Client: The target is the Bacillales response regulator ComA, possibly one domain of it: MIRILIVDDHIAVALGTKLILEKEKDFQVIALNSGKATLALLKEKKFDIFMFDLKMPEMNGHDLAKKVIELNPEAKIIIYTGYEIEPYFNSLFDSGVLGFISKTDSEEQIIKIIRSLLTNDVIIPINLLKQLREVDNRFQLEKRSANPLNAKEMNILEQVALGKTNIEIADLLFQSTRTVEYQLTNIFKKLNVESRKKALERAKELNIISIIE
The starting minibinder is: MSYFENMLKNGLTLDDLRELAAIVTREIRRGEVTGEMSPEQLETLKEELELTVAEIRRQEAEERRRNQ

Modelled complex:
Amino acid sequence: MIRILIVDDHIAVALGTKLILEKEKDFQVIALNSGKATLALLKEKKFDIFMFDLKMPEMNGHDLAKKVIELNPEAKIIIYTGYEIEPYFNSLFDSGVLGFISKTDSEEQIIKIIRSLLTNDVIIPINLLKQLREVDNRFQLEKRSANPLNAKEMNILEQVALGKTNIEIADLLFQSTRTVEYQLTNIFKKLNVESRKKALERAKELNIISIIE
Amino acid sequence: MSYFENMLKNGLTLDDLRELAAIVTREIRRGEVTGEMSPEQLETLKEELELTVAEIRRQEAEERRRNQ
């Protein structure tokens, strides 16, 4: 029996998904509606696959995934969401998530992704795979001796260059708005600037962000 | 069509839909009694129950037409 845990604060979606998945004779599915309930249950039960909704109150799927991986580095975690995954993909991947399901995917595709991950294979859409090259580019830029910013700080500044607000950046990075404000203050200090506009100008001068016209 | 509506129409049998409706009804009652759900969560769950019941009625009507 393959043990699957679904966590989605929209419990009817979780229960409906459970009913769909349990048509596979070797699947045994539990559905929960919170990260707290999940962490409590993991003290007593083990699972082969975790499926987390991305956006949940109090503890989102990214934070839940990080906590589960801390408990079990071999945990096989799928983010299962109705939101576009592309803006969140790099942060989710960096946290150890290797399964990505859109709630618009067919039942057959969902099962295919689950079974692939059970055999340590990952199915990643081509557009998400291209985003991994962007992560590697930031790592190479971080290694440059003239660059005062790390890869995370460069990513934040690139979101600023795309016109994202602090609230939007916080959402994309799974952080509070206050944390993003603090990080931007530190970036401005490292670049010796006082504003978002000057930070972008300085970053262009240093050639340390990848989003230029 | 929302993901939930698509799941109801294409992913679940009539028996599955009846089971889902029963389970969701119990969750609504539990949430109302315990206060563990926000009013927004309860409203969403009640809307999802309505969609589930509507799909059950649609499929029951189709079944009656086939059996005539």
Where do they meet?

Consultant: Mainly along the target helix spanning Ile11 to Lys23, with Tyr80 and the Lys103 loop alongside. The binder presents three helices. All structures and outcomes here are computed, not measured.

Client: Briefly: binder glutamine 41 to methionine, leucine 45 to phenylalanine, and binding?

Consultant: Predicted to suffer. In helix 3, Leu45 packs against target Ile11, while Gln41 has no steady contact. The variant has no reliable pose; phenylalanine may be too bulky.

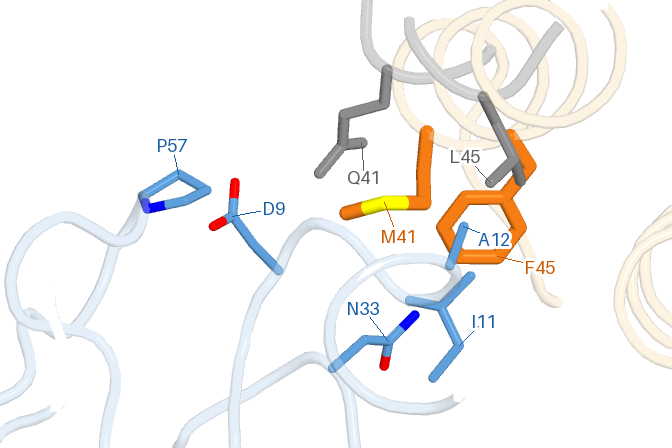
Leucine 45 to phenylalanine and glutamine 41 to methionine near target Ile11 and Ala12, with old side chains gray, new ones orange and target residues blue. Each close-up shows one of several predicted models, with close polar atoms joined by dashes; the text goes by what most predictions agree on, which may be fewer bonds.

Client: Judge leucine 45 to isoleucine with glutamate 48 to tyrosine: does binding drop?

Consultant: Yes, in the prediction. These helix 3 positions originally cover target Ile11 and Ala12. The variant's placement is uncertain, and either substitution could be responsible.

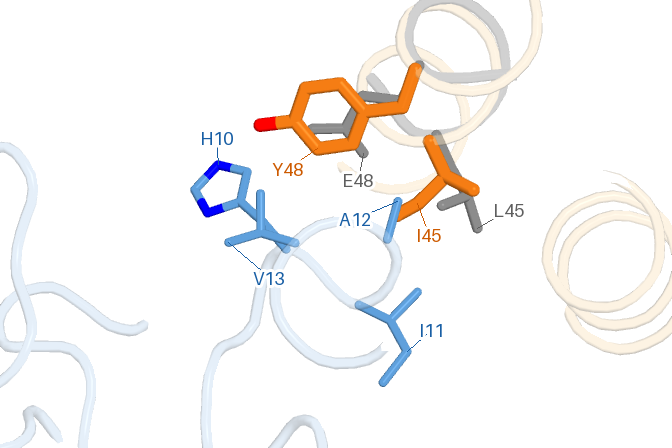
Glutamate 48 to tyrosine and leucine 45 to isoleucine, overlaid on the earlier pose near target Ile11 and Ala12.

Client: I'm considering glycine 11 to arginine with isoleucine 23 to glutamate. Better or worse?

Consultant: Far better, as modelled; this becomes the working design. In helix 1, Gly11 only grazes the target, whereas arginine lies against target Ile20 and hydrogen-bonds to the backbone of Lys103 and Asp105. In helix 2, Glu23 keeps isoleucine's contact with target Leu15. Arginine's reach probably explains the gain, though it isn't tested alone.

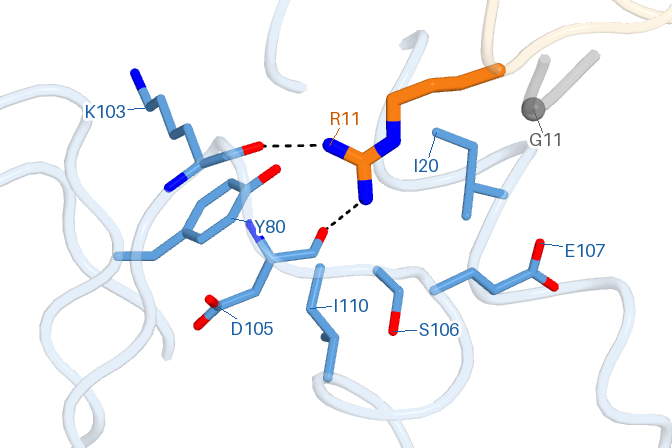
Glycine 11 to arginine beside target Ile20, Lys103 and Asp105.

Client: Your verdict on phenylalanine 4 to isoleucine with glutamate 48 to leucine: help, hindrance or neither?

Consultant: A major predicted hindrance. Phe4, in helix 1, covers target Ala12 and Val13, and Glu48 also meets Ala12. Both replacements are hydrophobic, yet no dependable pose emerges.

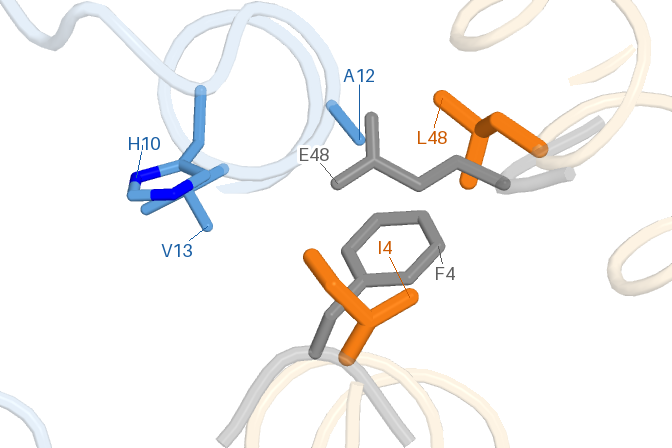
Phenylalanine 4 to isoleucine and glutamate 48 to leucine near target His10, Ala12 and Val13.

Client: Briefly: leucine 12 to valine plus leucine 20 to phenylalanine?

Consultant: Expected to impair binding severely. Loop residue Leu12 rests on target Ile20, and Leu20, in helix 2, on target Leu15, Gly16 and Leu19. The variant cannot be placed confidently, perhaps because this patch needs closely matched shapes.

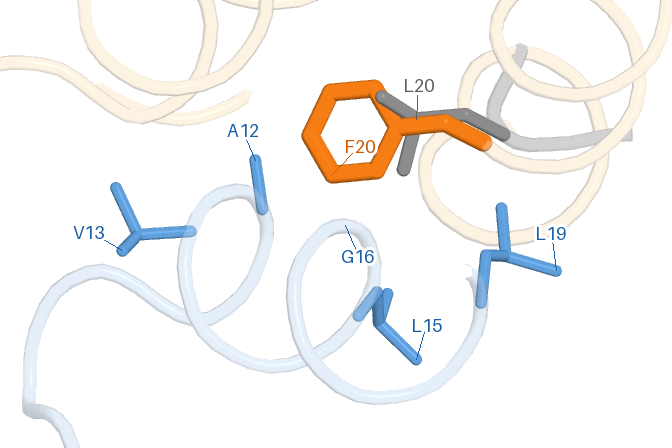
Leucine 20 to phenylalanine, overlaid on the earlier pose near target Leu15, Gly16 and Leu19.

Client: Does binding drop with phenylalanine 4 to serine and leucine 12 to alanine?

Consultant: Yes, predicted binding plunges, and the pose is uncertain. Shrinking both side chains plausibly strips hydrophobic cover from target Ala12, Val13 and Ile20.

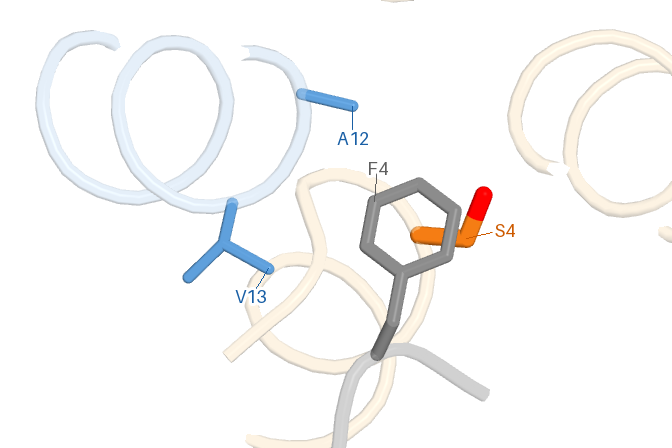
Phenylalanine 4 to serine, overlaid on the earlier pose beside target Ala12 and Val13.

Client: Should I expect better or worse binding from phenylalanine 4 to arginine with aspartate 16 to glutamine?

Consultant: Far worse, with no trustworthy pose. Arginine puts charge where Phe4 meets nonpolar target Ala12 and Val13. Glutamine, in helix 2, removes the charge behind Asp16's salt bridge to target Lys23. Their effects can't be separated.

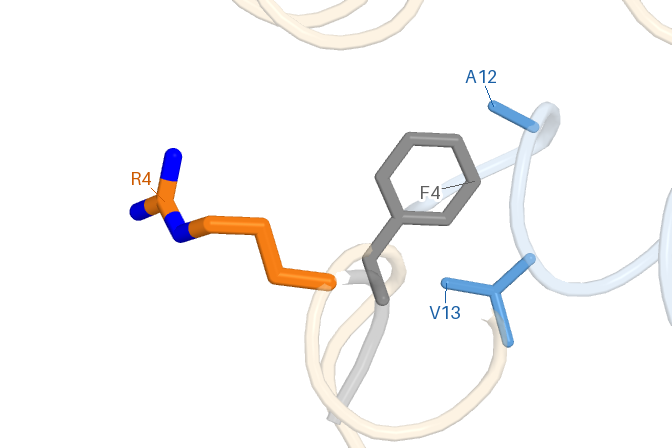
Phenylalanine 4 to arginine, overlaid on the earlier pose beside target Ala12 and Val13.

Client: Would leucine 12 to phenylalanine with methionine 37 to phenylalanine help or hinder?

Consultant: Hinder, the prediction says. Phe12 extends from target Ile20 to Gly16 and Leu19, but binder Glu23 loses target Leu15. Loop position 37 only brushes target Asn33 either way. The larger ring at 12 may unsettle neighboring packing.

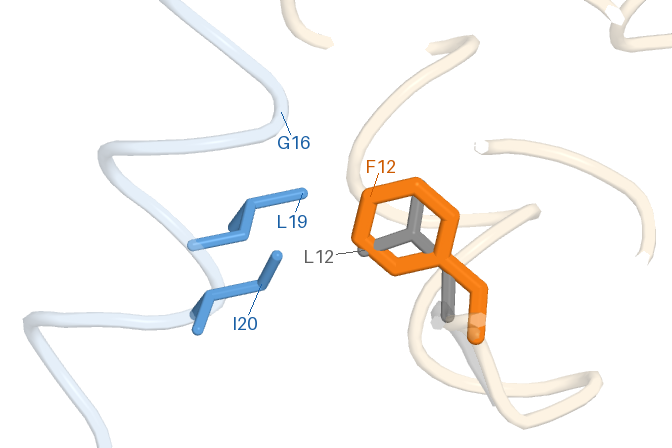
Leucine 12 to phenylalanine against target Gly16, Leu19 and Ile20.

Client: Briefly: leucine 20 to valine plus glutamate 23 to phenylalanine?

Consultant: A large predicted loss. Val20 keeps target Leu15 but no longer reaches Gly16 or Leu19. Phe23 adds target Ile11 to its Leu15 contact, while binder Leu45 loses Ile11. Other binder residues pick up Gly16 and Leu19, apparently without compensating.

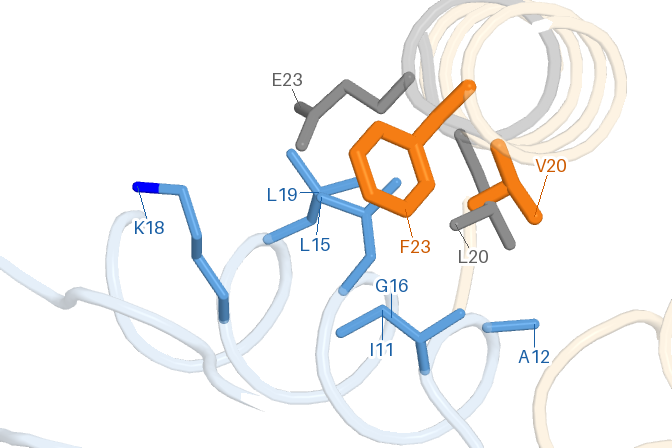
Leucine 20 to valine and glutamate 23 to phenylalanine near target Ile11, Leu15 and Leu19.

Client: Judge tyrosine 3 to leucine with arginine 11 to tryptophan: does binding drop?

Consultant: Yes, steeply, as computed. In helix 1, Leu3 touches target Lys103 and Thr104 but loses tyrosine's Val13 packing and Tyr80 hydrogen bond. Trp11 lies against target Ile20 and Asp105 through Glu107, without arginine's backbone bonds. Packing seems a poor replacement for these polar links.

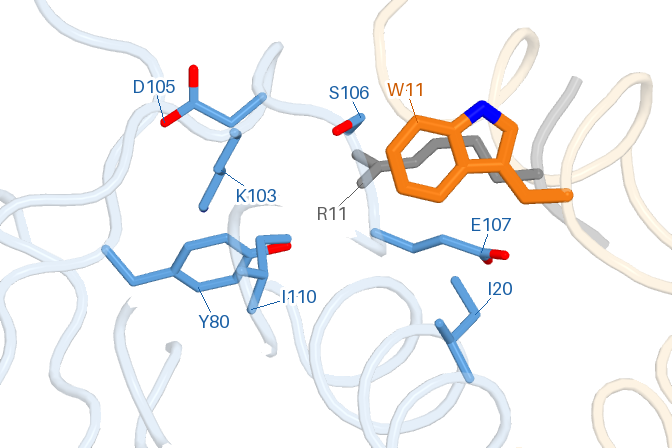
Arginine 11 to tryptophan beside target Ile20, Asp105, Ser106 and Glu107.

Client: I'm weighing glutamate 19 to lysine with glutamate 48 to aspartate. Better or worse?

Consultant: Better in the model, so both join the working design. Position 19, in helix 2, touches target Leu19 either way. Asp48 keeps target Ala12 and now packs and hydrogen-bonds with His10, which binder Phe4 also reaches, although binder Leu20 loses target Gly16. The shorter acid may fit His10 better, but lysine could contribute too.

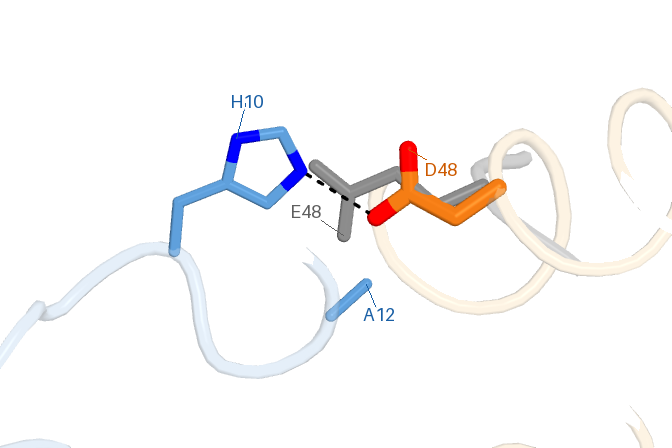
Glutamate 48 to aspartate beside target His10 and Ala12.

Client: Your verdict on arginine 11 to glutamine with threonine 13 to tyrosine?

Consultant: A predicted hindrance. Gln11 keeps target Ile20 and gains a backbone hydrogen bond with Lys23, but loses arginine's bonds to the backbone of target Lys103, Thr104 and Asp105, the likely cost. Loop position 13 only skims target Lys23 in both forms.

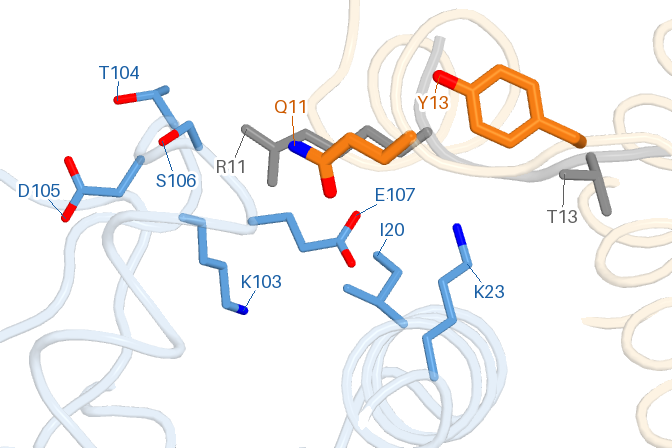
Arginine 11 to glutamine and threonine 13 to tyrosine near target Ile20, Lys23 and Asp105.

Client: Briefly: phenylalanine 4 to methionine plus arginine 11 to leucine?

Consultant: Modelled binding weakens. Met4 keeps target His10 and Ala12 but misses Val13. Leu11 retains target Ile20 but has no polar tip for the loop backbone. Elsewhere, binder Met37 gains target Ile11 and binder Glu23 loses target Leu15.

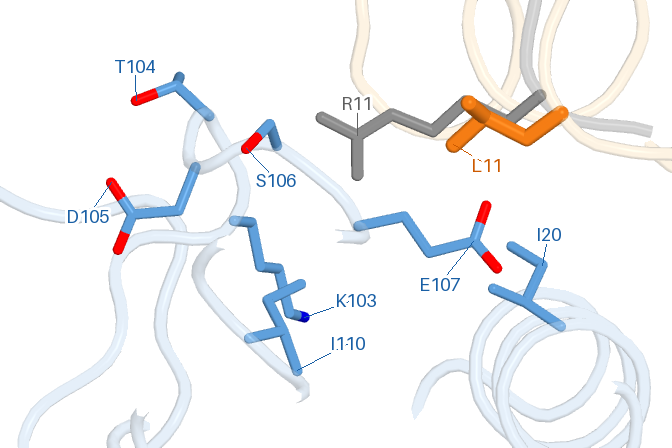
Arginine 11 to leucine near target Ile20, Lys103 and Asp105.

Client: Does binding drop with glutamates 43 and 47 both changed to arginine?

Consultant: No, predicted binding holds about steady, and the working design stays. Neither helix 3 position makes lasting target contact before or after, which may explain the tolerance, though binder Tyr3 loses a hydrogen bond to target Lys103's backbone.

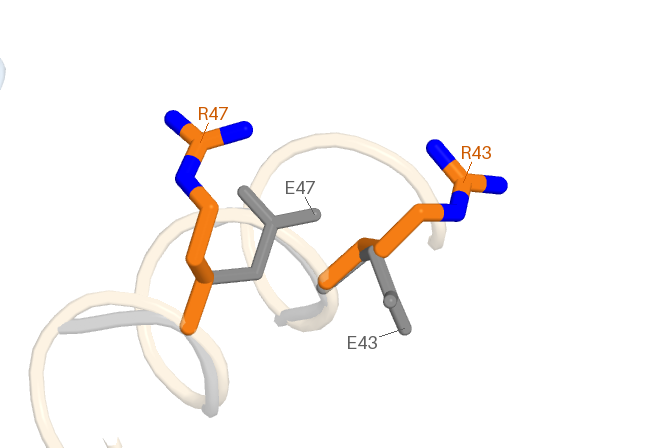
Glutamates 43 and 47 to arginine, with no target residue close enough to draw.

Client: I might order aspartate 16 to leucine with glutamate 27 to tryptophan. Better or worse?

Consultant: Predicted to be better, and both are kept. Leu16 trades the salt bridge for packing against target Lys23, so that bridge appears dispensable. In helix 2, Glu27 hardly reaches target Leu15, while tryptophan's broad ring covers Ile11, Leu15 and Asn33. Binder Leu20 regains target Gly16, and binder Leu45 adds target Ala12. Added hydrophobic burial is a plausible cause.

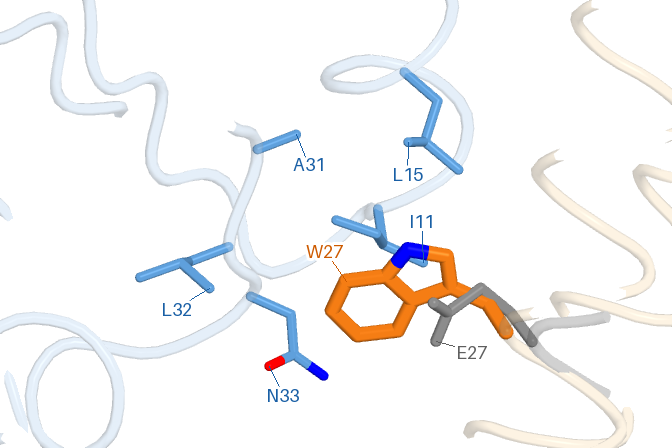
Glutamate 27 to tryptophan against target Ile11, Leu15 and Asn33.

Client: And tryptophan 27 to phenylalanine with aspartate 48 to leucine: help or hindrance?

Consultant: A severe predicted hindrance, leaving no convincing pose. The smaller ring may cover target Ile11, Leu15 and Asn33 less fully, and leucine cannot supply aspartate's hydrogen bond to target His10.

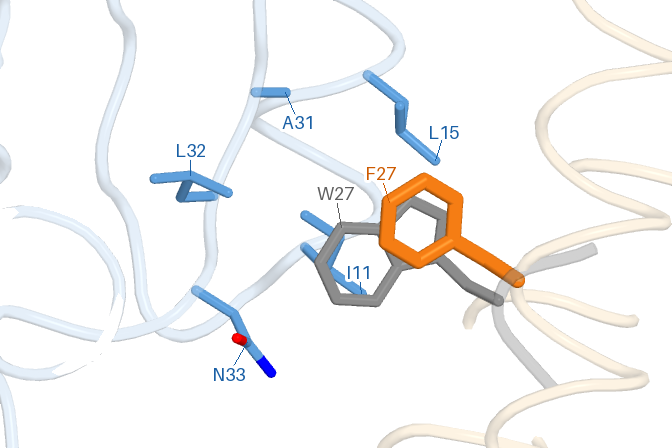
Tryptophan 27 to phenylalanine near target Ile11, Leu15 and Asn33.

Client: Which design comes out best?

Consultant: The one carrying Arg11, Leu16, Lys19, Glu23, Trp27 and Asp48. It has a confidently modelled interface and is predicted to bind far better than the start: MSYFENMLKNRLTLDLLRKLAAEVTRWIRRGEVTGEMSPEQLETLKEDLELTVAEIRRQEAEERRRNQ

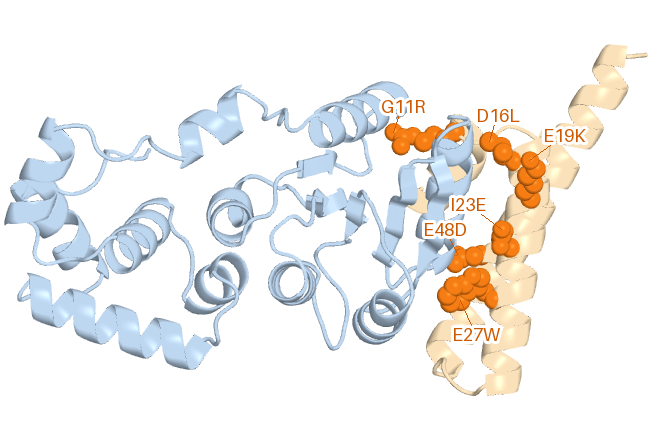
The final complex, target pale blue and binder pale orange, with side chains that differ from the start as orange spheres.

Client: What does this target want from a binder?

Consultant: The predictions favor hydrophobic cover along its helix: binder Phe4 over target Ala12 and Val13, and Trp27 over target Ile11 and Leu15. They also favor binder leucines at 12, 16, 20 and 45, against target Ile20, Lys23, Leu15 and Ile11 respectively.

Around that patch, they favor specific polar partners: binder Arg11 for the backbone of the target's Lys103 loop, Tyr3 for target Tyr80, and Asp48 for target His10. Binder positions 43 and 47 tolerate charge reversal.

They disfavor replacing Phe4 or Arg11, reshaping the leucines at 12, 20 and 45, or putting leucine or tyrosine at 48. Because the substitutions come in pairs, each single-position preference remains an inference.